# Mutating a nanobody against a CopY family regulator

The target is a CopY family transcriptional regulator from Bacillota.

Target sequence: MLKKTQDYLSKRESQIMSIIYKKVKASVSEVQDELPDKVSYSTVRALLGILVDKGLLLYESVNKKYIYFLATPKENAEKFAIKDLINTFYNDSVEKAVVALLEYDKESLSDDVLDRLMDLINSRKDDQED

Starting nanobody, numbered sequentially along the chain: DVQLVESGGGLVQAGGSLGLSCAASGTDIRLYAVGWYRQAPGKQREMVATSSSDGVTLYADSAKGRFTISRDNAKNTVYLQMNSLKPEDTAVYYCNYVAIVLFGRIDKYWGQGTQVTVSS

Modelled complex:
Amino acid sequence: MLKKTQDYLSKRESQIMSIIYKKVKASVSEVQDELPDKVSYSTVRALLGILVDKGLLLYESVNKKYIYFLATPKENAEKFAIKDLINTFYNDSVEKAVVALLEYDKESLSDDVLDRLMDLINSRKDDQED
Amino acid sequence: DVQLVESGGGLVQAGGSLGLSCAASGTDIRLYAVGWYRQAPGKQREMVATSSSDGVTLYADSAKGRFTISRDNAKNTVYLQMNSLKPEDTAVYYCNYVAIVLFGRIDKYWGQGTQVTVSS
Repeated sequence: MLKKTQDYLSKRESQIMSIIYKKVKASVSEVQDELPDKVSYSTVRALLGILVDKGLLLYESVNKKYIYFLATPKENAEKFAIKDLINTFYNDSVEKAVVALLEYDKESLSDDVLDRLMDLINSRKDDQED
Repeated sequence: DVQLVESGGGLVQAGGSLGLSCAASGTDIRLYAVGWYRQAPGKQREMVATSSSDGVTLYADSAKGRFTISRDNAKNTVYLQMNSLKPEDTAVYYCNYVAIVLFGRIDKYWGQGTQVTVSS
């Protein structure tokens, strides 16, 4: 039986995770510089340590400073967020979610983007047909 | 449907070694960072070692130089080789992985744990 527990990121922890998602890798100073308010270096370092302890970040030493990055690769984290979105708001219906995205942001969907999406859809159908 | 099963715990004399396994089913460990944690009686659960899917490893200071985390993706299994064991290493050892979901929620998935006891 798998044991599942839930935890939550604080507001500051969420801000730091967003910065690292965007930058891919960051030092303490780089995170500090991107935060919307003044936060001390030592506080940012402590928060990064908490995120490491939570299993969300790793680090490596480069030129005697720690560079932090996602423990789970960004593309995998994106897949998990998409699954949660579809489960939460669209009752596990991929179709409803896709329709909603197409209706929501029509103007950013150029003909090139639509053609690429159609190619992906056709590729997916070919894989399902013997 | 996801299961994590730890094994390999037991009683060992100080200075000895144990190899722990964490076998996963119902998910693919290549999608996640997988960690080993331990909890001694009356203490909080603490990180021991973490392995990213890309092969980056991180160790707690207490484990560095003595413990080695490794993966076998074909067997969907993560290992913790523990050498030079000390009585302070006595704990229940858990493997886990973590999924971030929307709105800052973190889902943590744990095995049932395996007891490691190091006698002096």

All structures and binding effects here are computational predictions, not experimental measurements.

## The CDR2 and CDR3 loops

What happens when the nanobody changes from S to T at position 52 and L to S at position 102? S52 grazes target L58 and A71, while L102 rests against target D84 and L85 and hydrogen-bonds to D84 through its backbone. Predicted affinity decreases, so the starting design remains the template for further mutations. No reliable pose emerges to show which mutation is responsible.

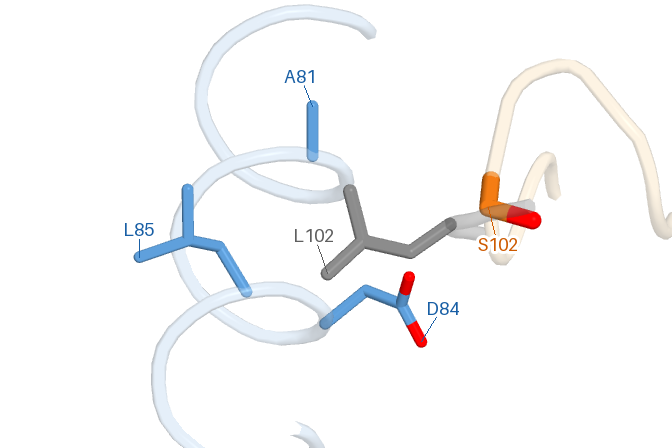
L to S at position 102 near target A81, D84 and L85, with the old side chain gray, the new one orange and target residues blue. Each close-up shows one of several predicted models, with close polar atoms joined by dashes; the text follows the consensus of the predictions, so the two can differ.

What about V to F at position 98 with I to M at position 100? In CDR3, V98 skims target K54, G55, L56 and T72, and I100 leans on target L56. This trial ranks lower. Its placement is uncertain, so crowding by the larger phenylalanine is only a guess.

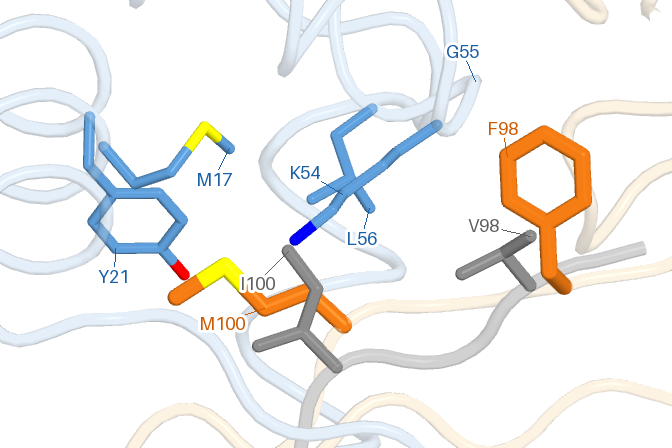
V to F at position 98 and I to M at position 100, with target M17, Y21, K54, G55 and L56.

How does G to V at position 104 fare? The glycine's backbone hydrogen-bonds to that of target L9. The variant is predicted to bind worse. Valine keeps the bond and meets target Y8, but despite gains elsewhere, binder L102 and F103 lose contacts with target D84, L85 and F89. The loop may need glycine's flexibility to seat its tip.

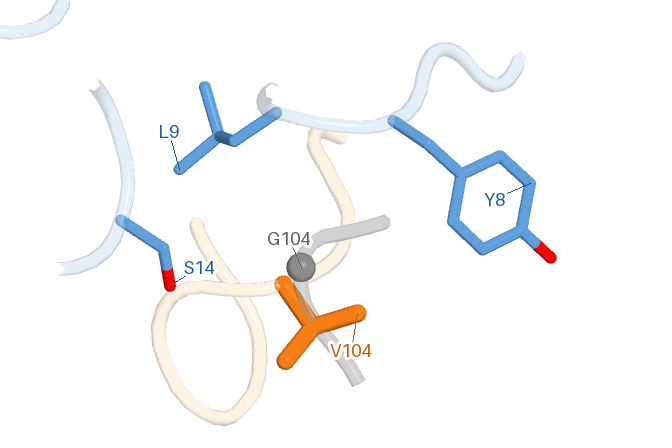
G to V at position 104, with target Y8, L9 and S14.

What does L to G at position 58 do? This CDR2 leucine lies against the target's own L58 and Y59. The mutation is predicted to destabilize the complex. No dependable structure results, but lost hydrophobic packing is a likely cause.

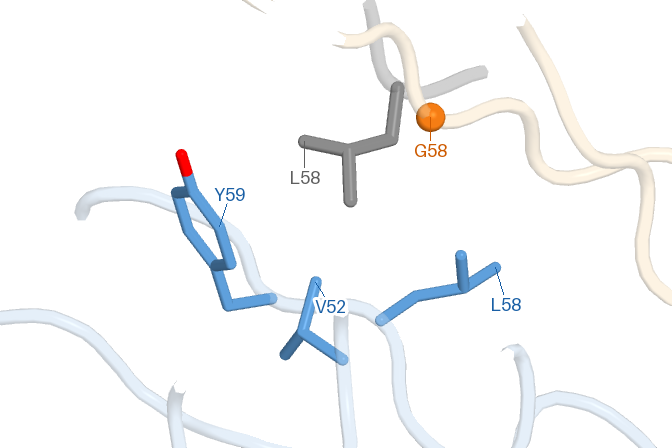
L to G at binder position 58, with target V52, L58 and Y59.

What if S to D at position 53 accompanies I to M at position 100? S53 brushes target P73, and I100 touches target L56. The ranking hardly moves, and the template stays. Aspartate settles against P73 and methionine also reaches target M17 and Y21, so extra contacts alone do not explain the ranking.

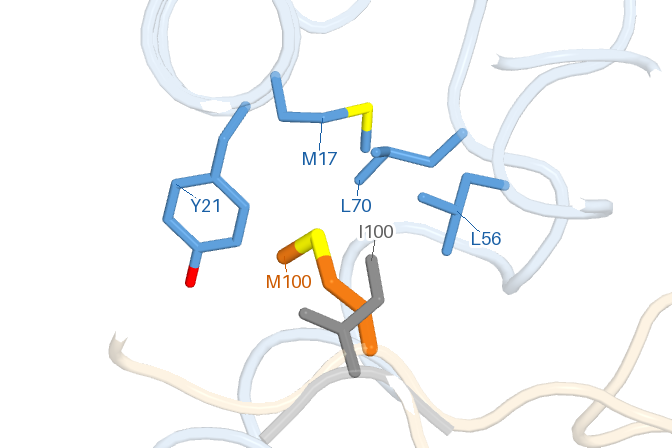
I to M at position 100, with target M17, Y21, L56 and L70.

## CDR3 around target K4 and D84

How do V to G at position 101 and D to N at position 107 behave together? V101 presses on target D84, and D107 forms a salt bridge with target K4. Predicted affinity is about the same, and the pair is not kept. Glycine largely withdraws from D84, while asparagine stays against K4 but trades the salt bridge for a hydrogen bond to target Q6.

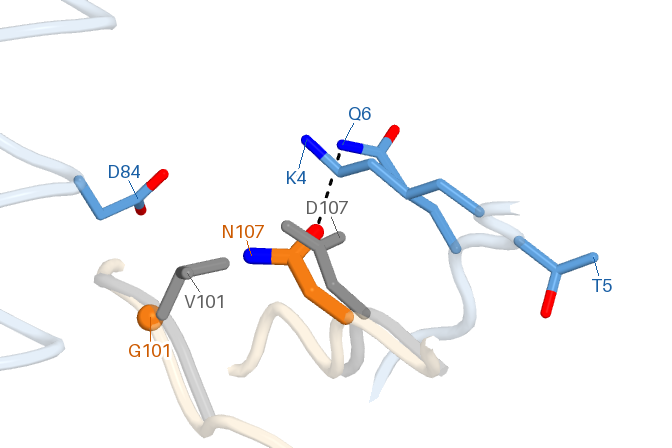
V to G at position 101 and D to N at position 107, with target K4, Q6 and D84.

What comes of L to N at position 102 with D to W at position 107? L102 contacts target D84 and L85, and D107 pairs with target K4. The trial ranks roughly level with the template, which stays. Asparagine finds no lasting contact, whereas tryptophan spreads across target K4, Q6, F80 and D84, perhaps offsetting the loss.

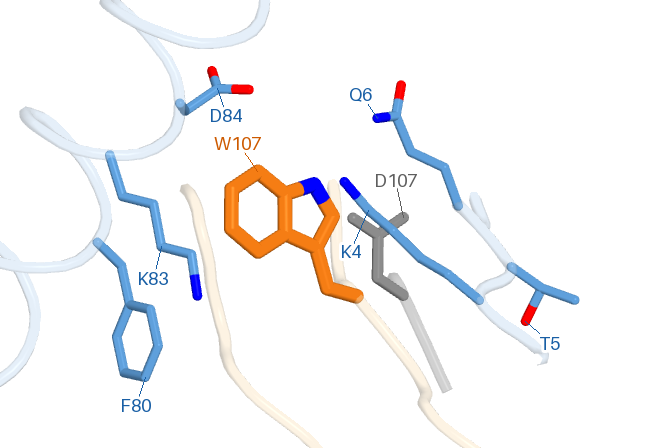
D to W at position 107, with target K4, Q6, F80 and D84.

And V to G at position 101 alone, removing the side chain that meets target D84? Predicted affinity increases, and this becomes the template. Glycine scarcely contacts D84, but binder L102 now reaches target F89, and binder D107 hydrogen-bonds to target Q6. A more flexible loop may let these residues settle better.

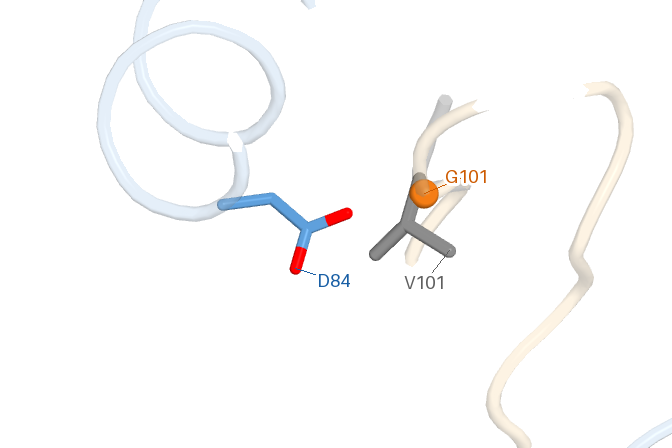
V to G at position 101, with target D84.

What follows from L to I at position 31, S to G at position 52, D to T at position 107 and Y to I at position 109? Their respective target partners are N76; L58 and A71, lightly; K4 and Q6; and L2 and K4. The combination is predicted to bind worse. T107 lacks the K4 salt bridge and Q6 hydrogen bond, and I109 misses target L2, losses that may outweigh new backbone bonds elsewhere.

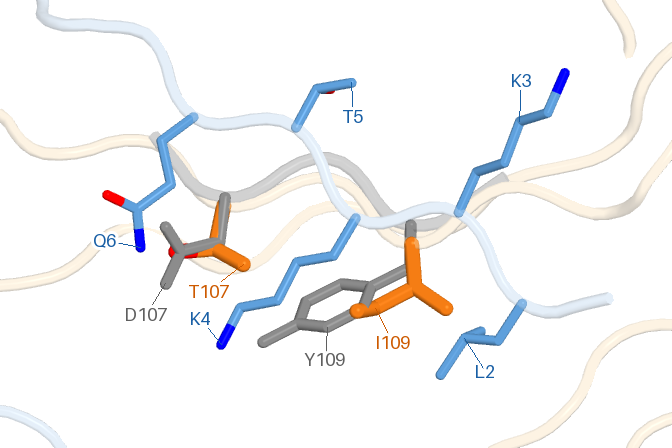
D to T at position 107 and Y to I at position 109, with target L2, K4 and Q6.

What about Y to R at position 109, where tyrosine lies across target L2 and K4? Predicted affinity decreases. Arginine loses the L2 contact, as isoleucine does, and brings a positive charge beside K4. Both lost packing and repulsion probably contribute.

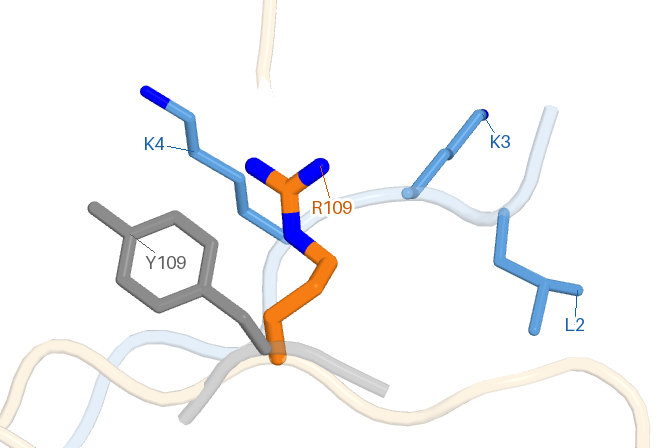
Y to R at position 109, with target L2, K3 and K4.

How does V to S at position 98 combine with D to W at position 107? V98 lightly meets target K54 through L56 and T72, while D107 bonds to target K4 and Q6. The pair ranks lower. Serine's contacts remain faint, and tryptophan gains target F80 and D84 but gives up both bonds. Binder L102 also leaves target F89, so several losses could be responsible.

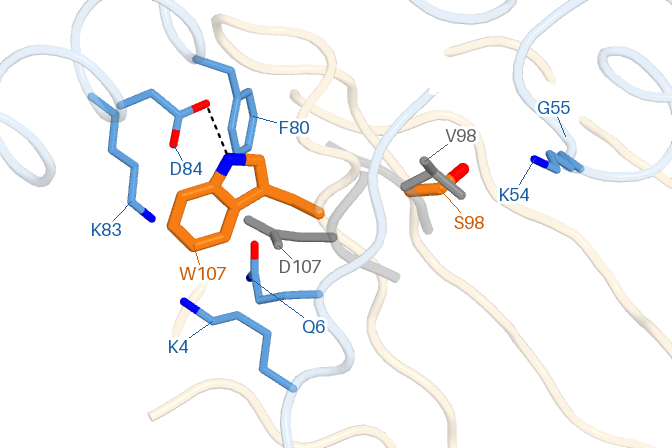
V to S at position 98 and D to W at position 107, with target K4, K54, G55, F80 and D84.

## The CDR3 strand and tip

What is the effect of V to R at position 56 with K to S at position 108? V56 touches target F69, and K108 has a backbone bond to target T5 and a salt bridge to target D7. Together the mutations are predicted to stabilize the complex, and both enter the template. The F69 contact and backbone bond persist while the salt bridge disappears, so the local contacts do not explain the gain.

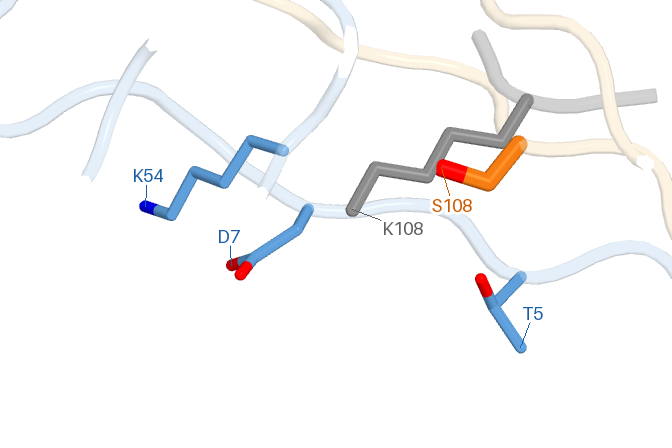
K to S at position 108, with target T5, D7 and K54.

What does L to I at position 102 do, where leucine meets target D84 and L85? Predicted affinity is essentially unchanged, and leucine stays. Isoleucine also touches target A81, T88 and F89, but the two similar side chains apparently serve about equally well.

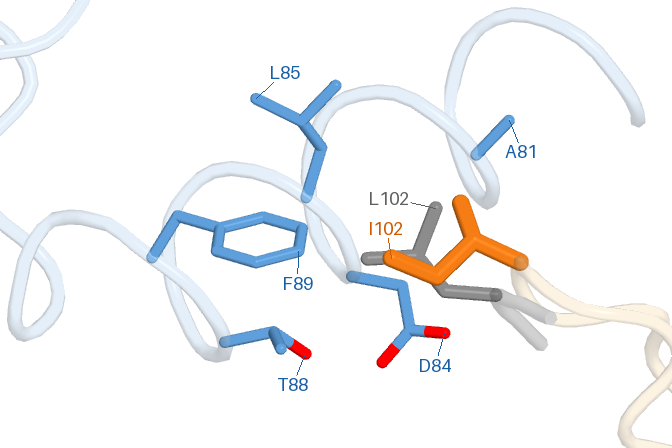
L to I at position 102, with target A81, D84, L85, T88 and F89.

What if L to I at position 102 joins S to Q at position 52, R to W at position 105 and D to S at position 107? L102 contacts target D84 and L85, S52 grazes target L58 and A71, and R105 and D107 form salt bridges with target D84 and K4, respectively. This trial ranks far lower and cannot be placed reliably. Removing both charges, or adding bulk at 52 or 105, could be the cause.

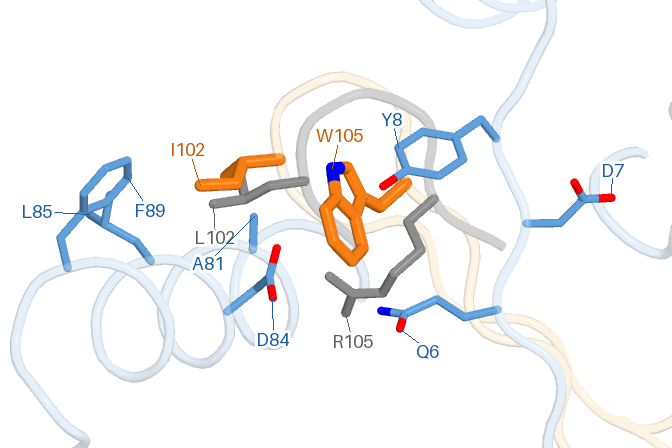
L to I at position 102 and R to W at position 105, with target Q6, Y8, D84 and L85.

How do I to L at position 100 and I to L at position 106 fare? Both isoleucines touch target L56, and I106 also meets target D7 and L9. The variant is predicted to bind better and becomes the template. L100 adds target L9 and M17, while L106 lies against target K54 and L56, keeping its backbone bond to D7. Leucine's branching may fit this largely hydrophobic patch better, though neither mutation is tested alone.

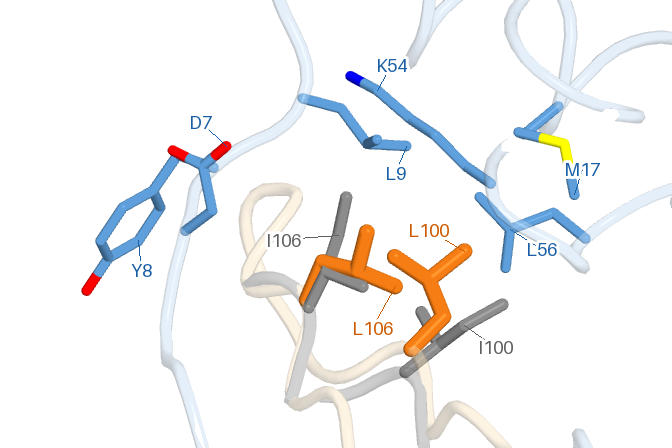
I to L at positions 100 and 106, with target D7, L9, M17, K54 and L56.

What results from L to V at position 31, L to I at position 102, F to M at position 103 and D to N at position 107? Their respective target partners are N76; D84, L85 and F89; F89; and K4 and Q6. Predicted affinity increases, and all four are carried forward. V31 adds target F80, I102 adds target A81 and T88, M103 keeps F89, and N107 loses only the salt bridge. Binder R105 gains hydrogen bonds to target Y8 and T88. A closer fit along the helix may explain the joint effect.

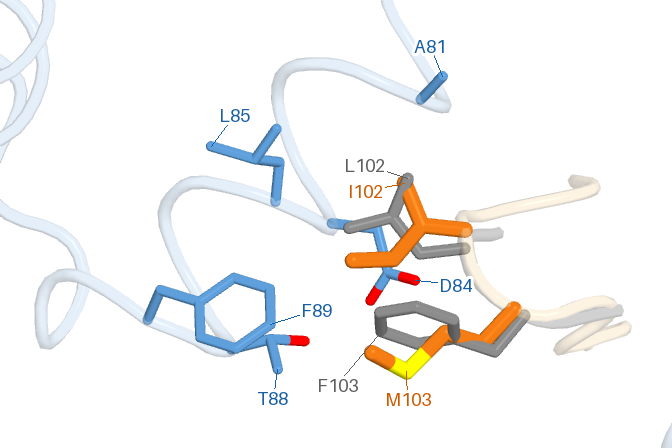
L to I at position 102 and F to M at position 103, with target A81, D84, L85, T88 and F89.

## CDR2 and the helix-facing residues

What happens with S to Y at position 52, D to L at position 54, L to N at position 58 and I to H at position 102? In order, these contact the target at the A71 backbone, P73, L58 and Y59, and the helix from A81 to F89. Predicted affinity decreases sharply. Without a trustworthy pose, crowding at 52 and polar groups on hydrophobic patches are only plausible explanations.

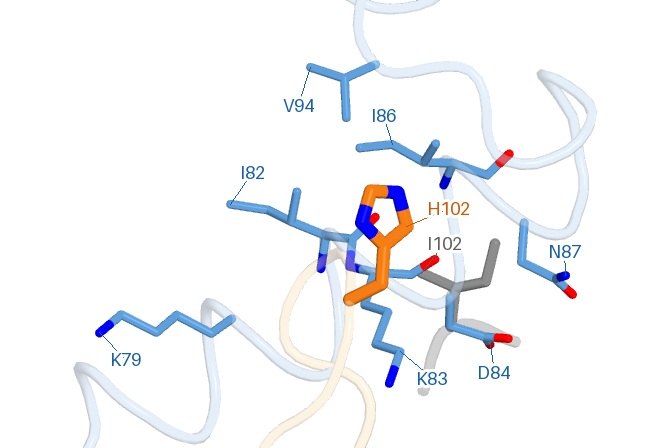
I to H at position 102, laid onto the earlier design's pose, with target K79, I82, K83, D84 and I86.

What about R to Q at position 30, T to I at position 50, R to H at position 105 and N to M at position 107? R30 brushes target N76, T50 touches target L58, R105 bonds to target Y8, D84 and T88, and N107 meets target K4 and Q6. The ranking is about the same, so the template stays. Q30 has no steady partner, I50 keeps L58, and M107 keeps only K4. H105 hydrogen-bonds to target Q6 and D84, possibly compensating for arginine's lost bonds.

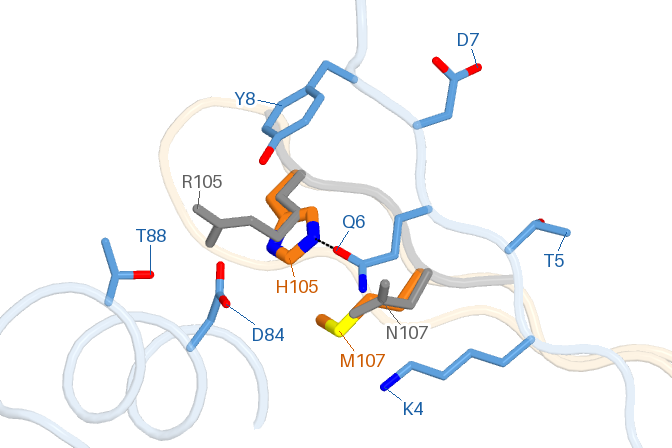
R to H at position 105 and N to M at position 107, with target K4, Q6, Y8, D84 and T88.

## The whole interface

The best design ranks far higher than the start and has a confidently predicted interface. It carries V31, R56, L100, G101, I102, M103, L106, N107 and S108.

Its sequence: DVQLVESGGGLVQAGGSLGLSCAASGTDIRVYAVGWYRQAPGKQREMVATSSSDGRTLYADSAKGRFTISRDNAKNTVYLQMNSLKPEDTAVYYCNYVALGIMGRLNSYWGQGTQVTVSS

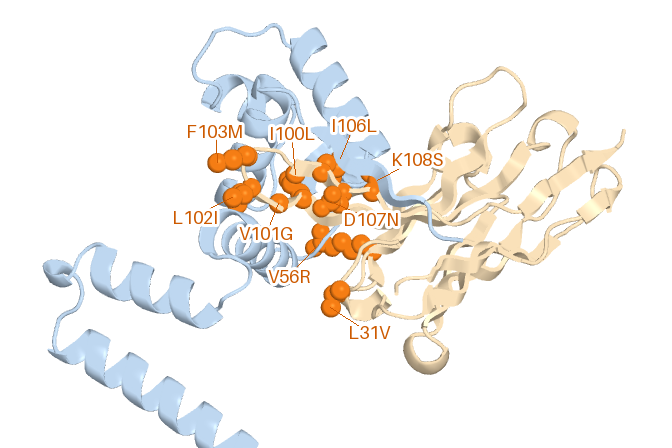
The final complex, with the target pale blue, the binder pale orange and side chains that differ from the start as orange spheres.

What does this target want from a binder? The predictions favor a strand whose backbone at positions 104, 106, 108 and 110 pairs with target L9, D7, T5 and K3, together with glycine rather than valine at binder positions 101 and 104. They favor hydrophobic side chains around it: leucines at 100 and 106 against target L56, leucine or isoleucine at 102 against the helix, tyrosine at 109 over target L2, and leucine at 58 against target L58 and Y59.

Salt bridges appear more negotiable, since the best design has none at 107 or 108, and a variant with hydrogen-bonding histidine at 105 ranks about level. The predictions argue against a positive charge at 109 and against stripping the side chain from 58. Binder S52 and V98 are also worth keeping: every replacement ranks lower, although always alongside other mutations.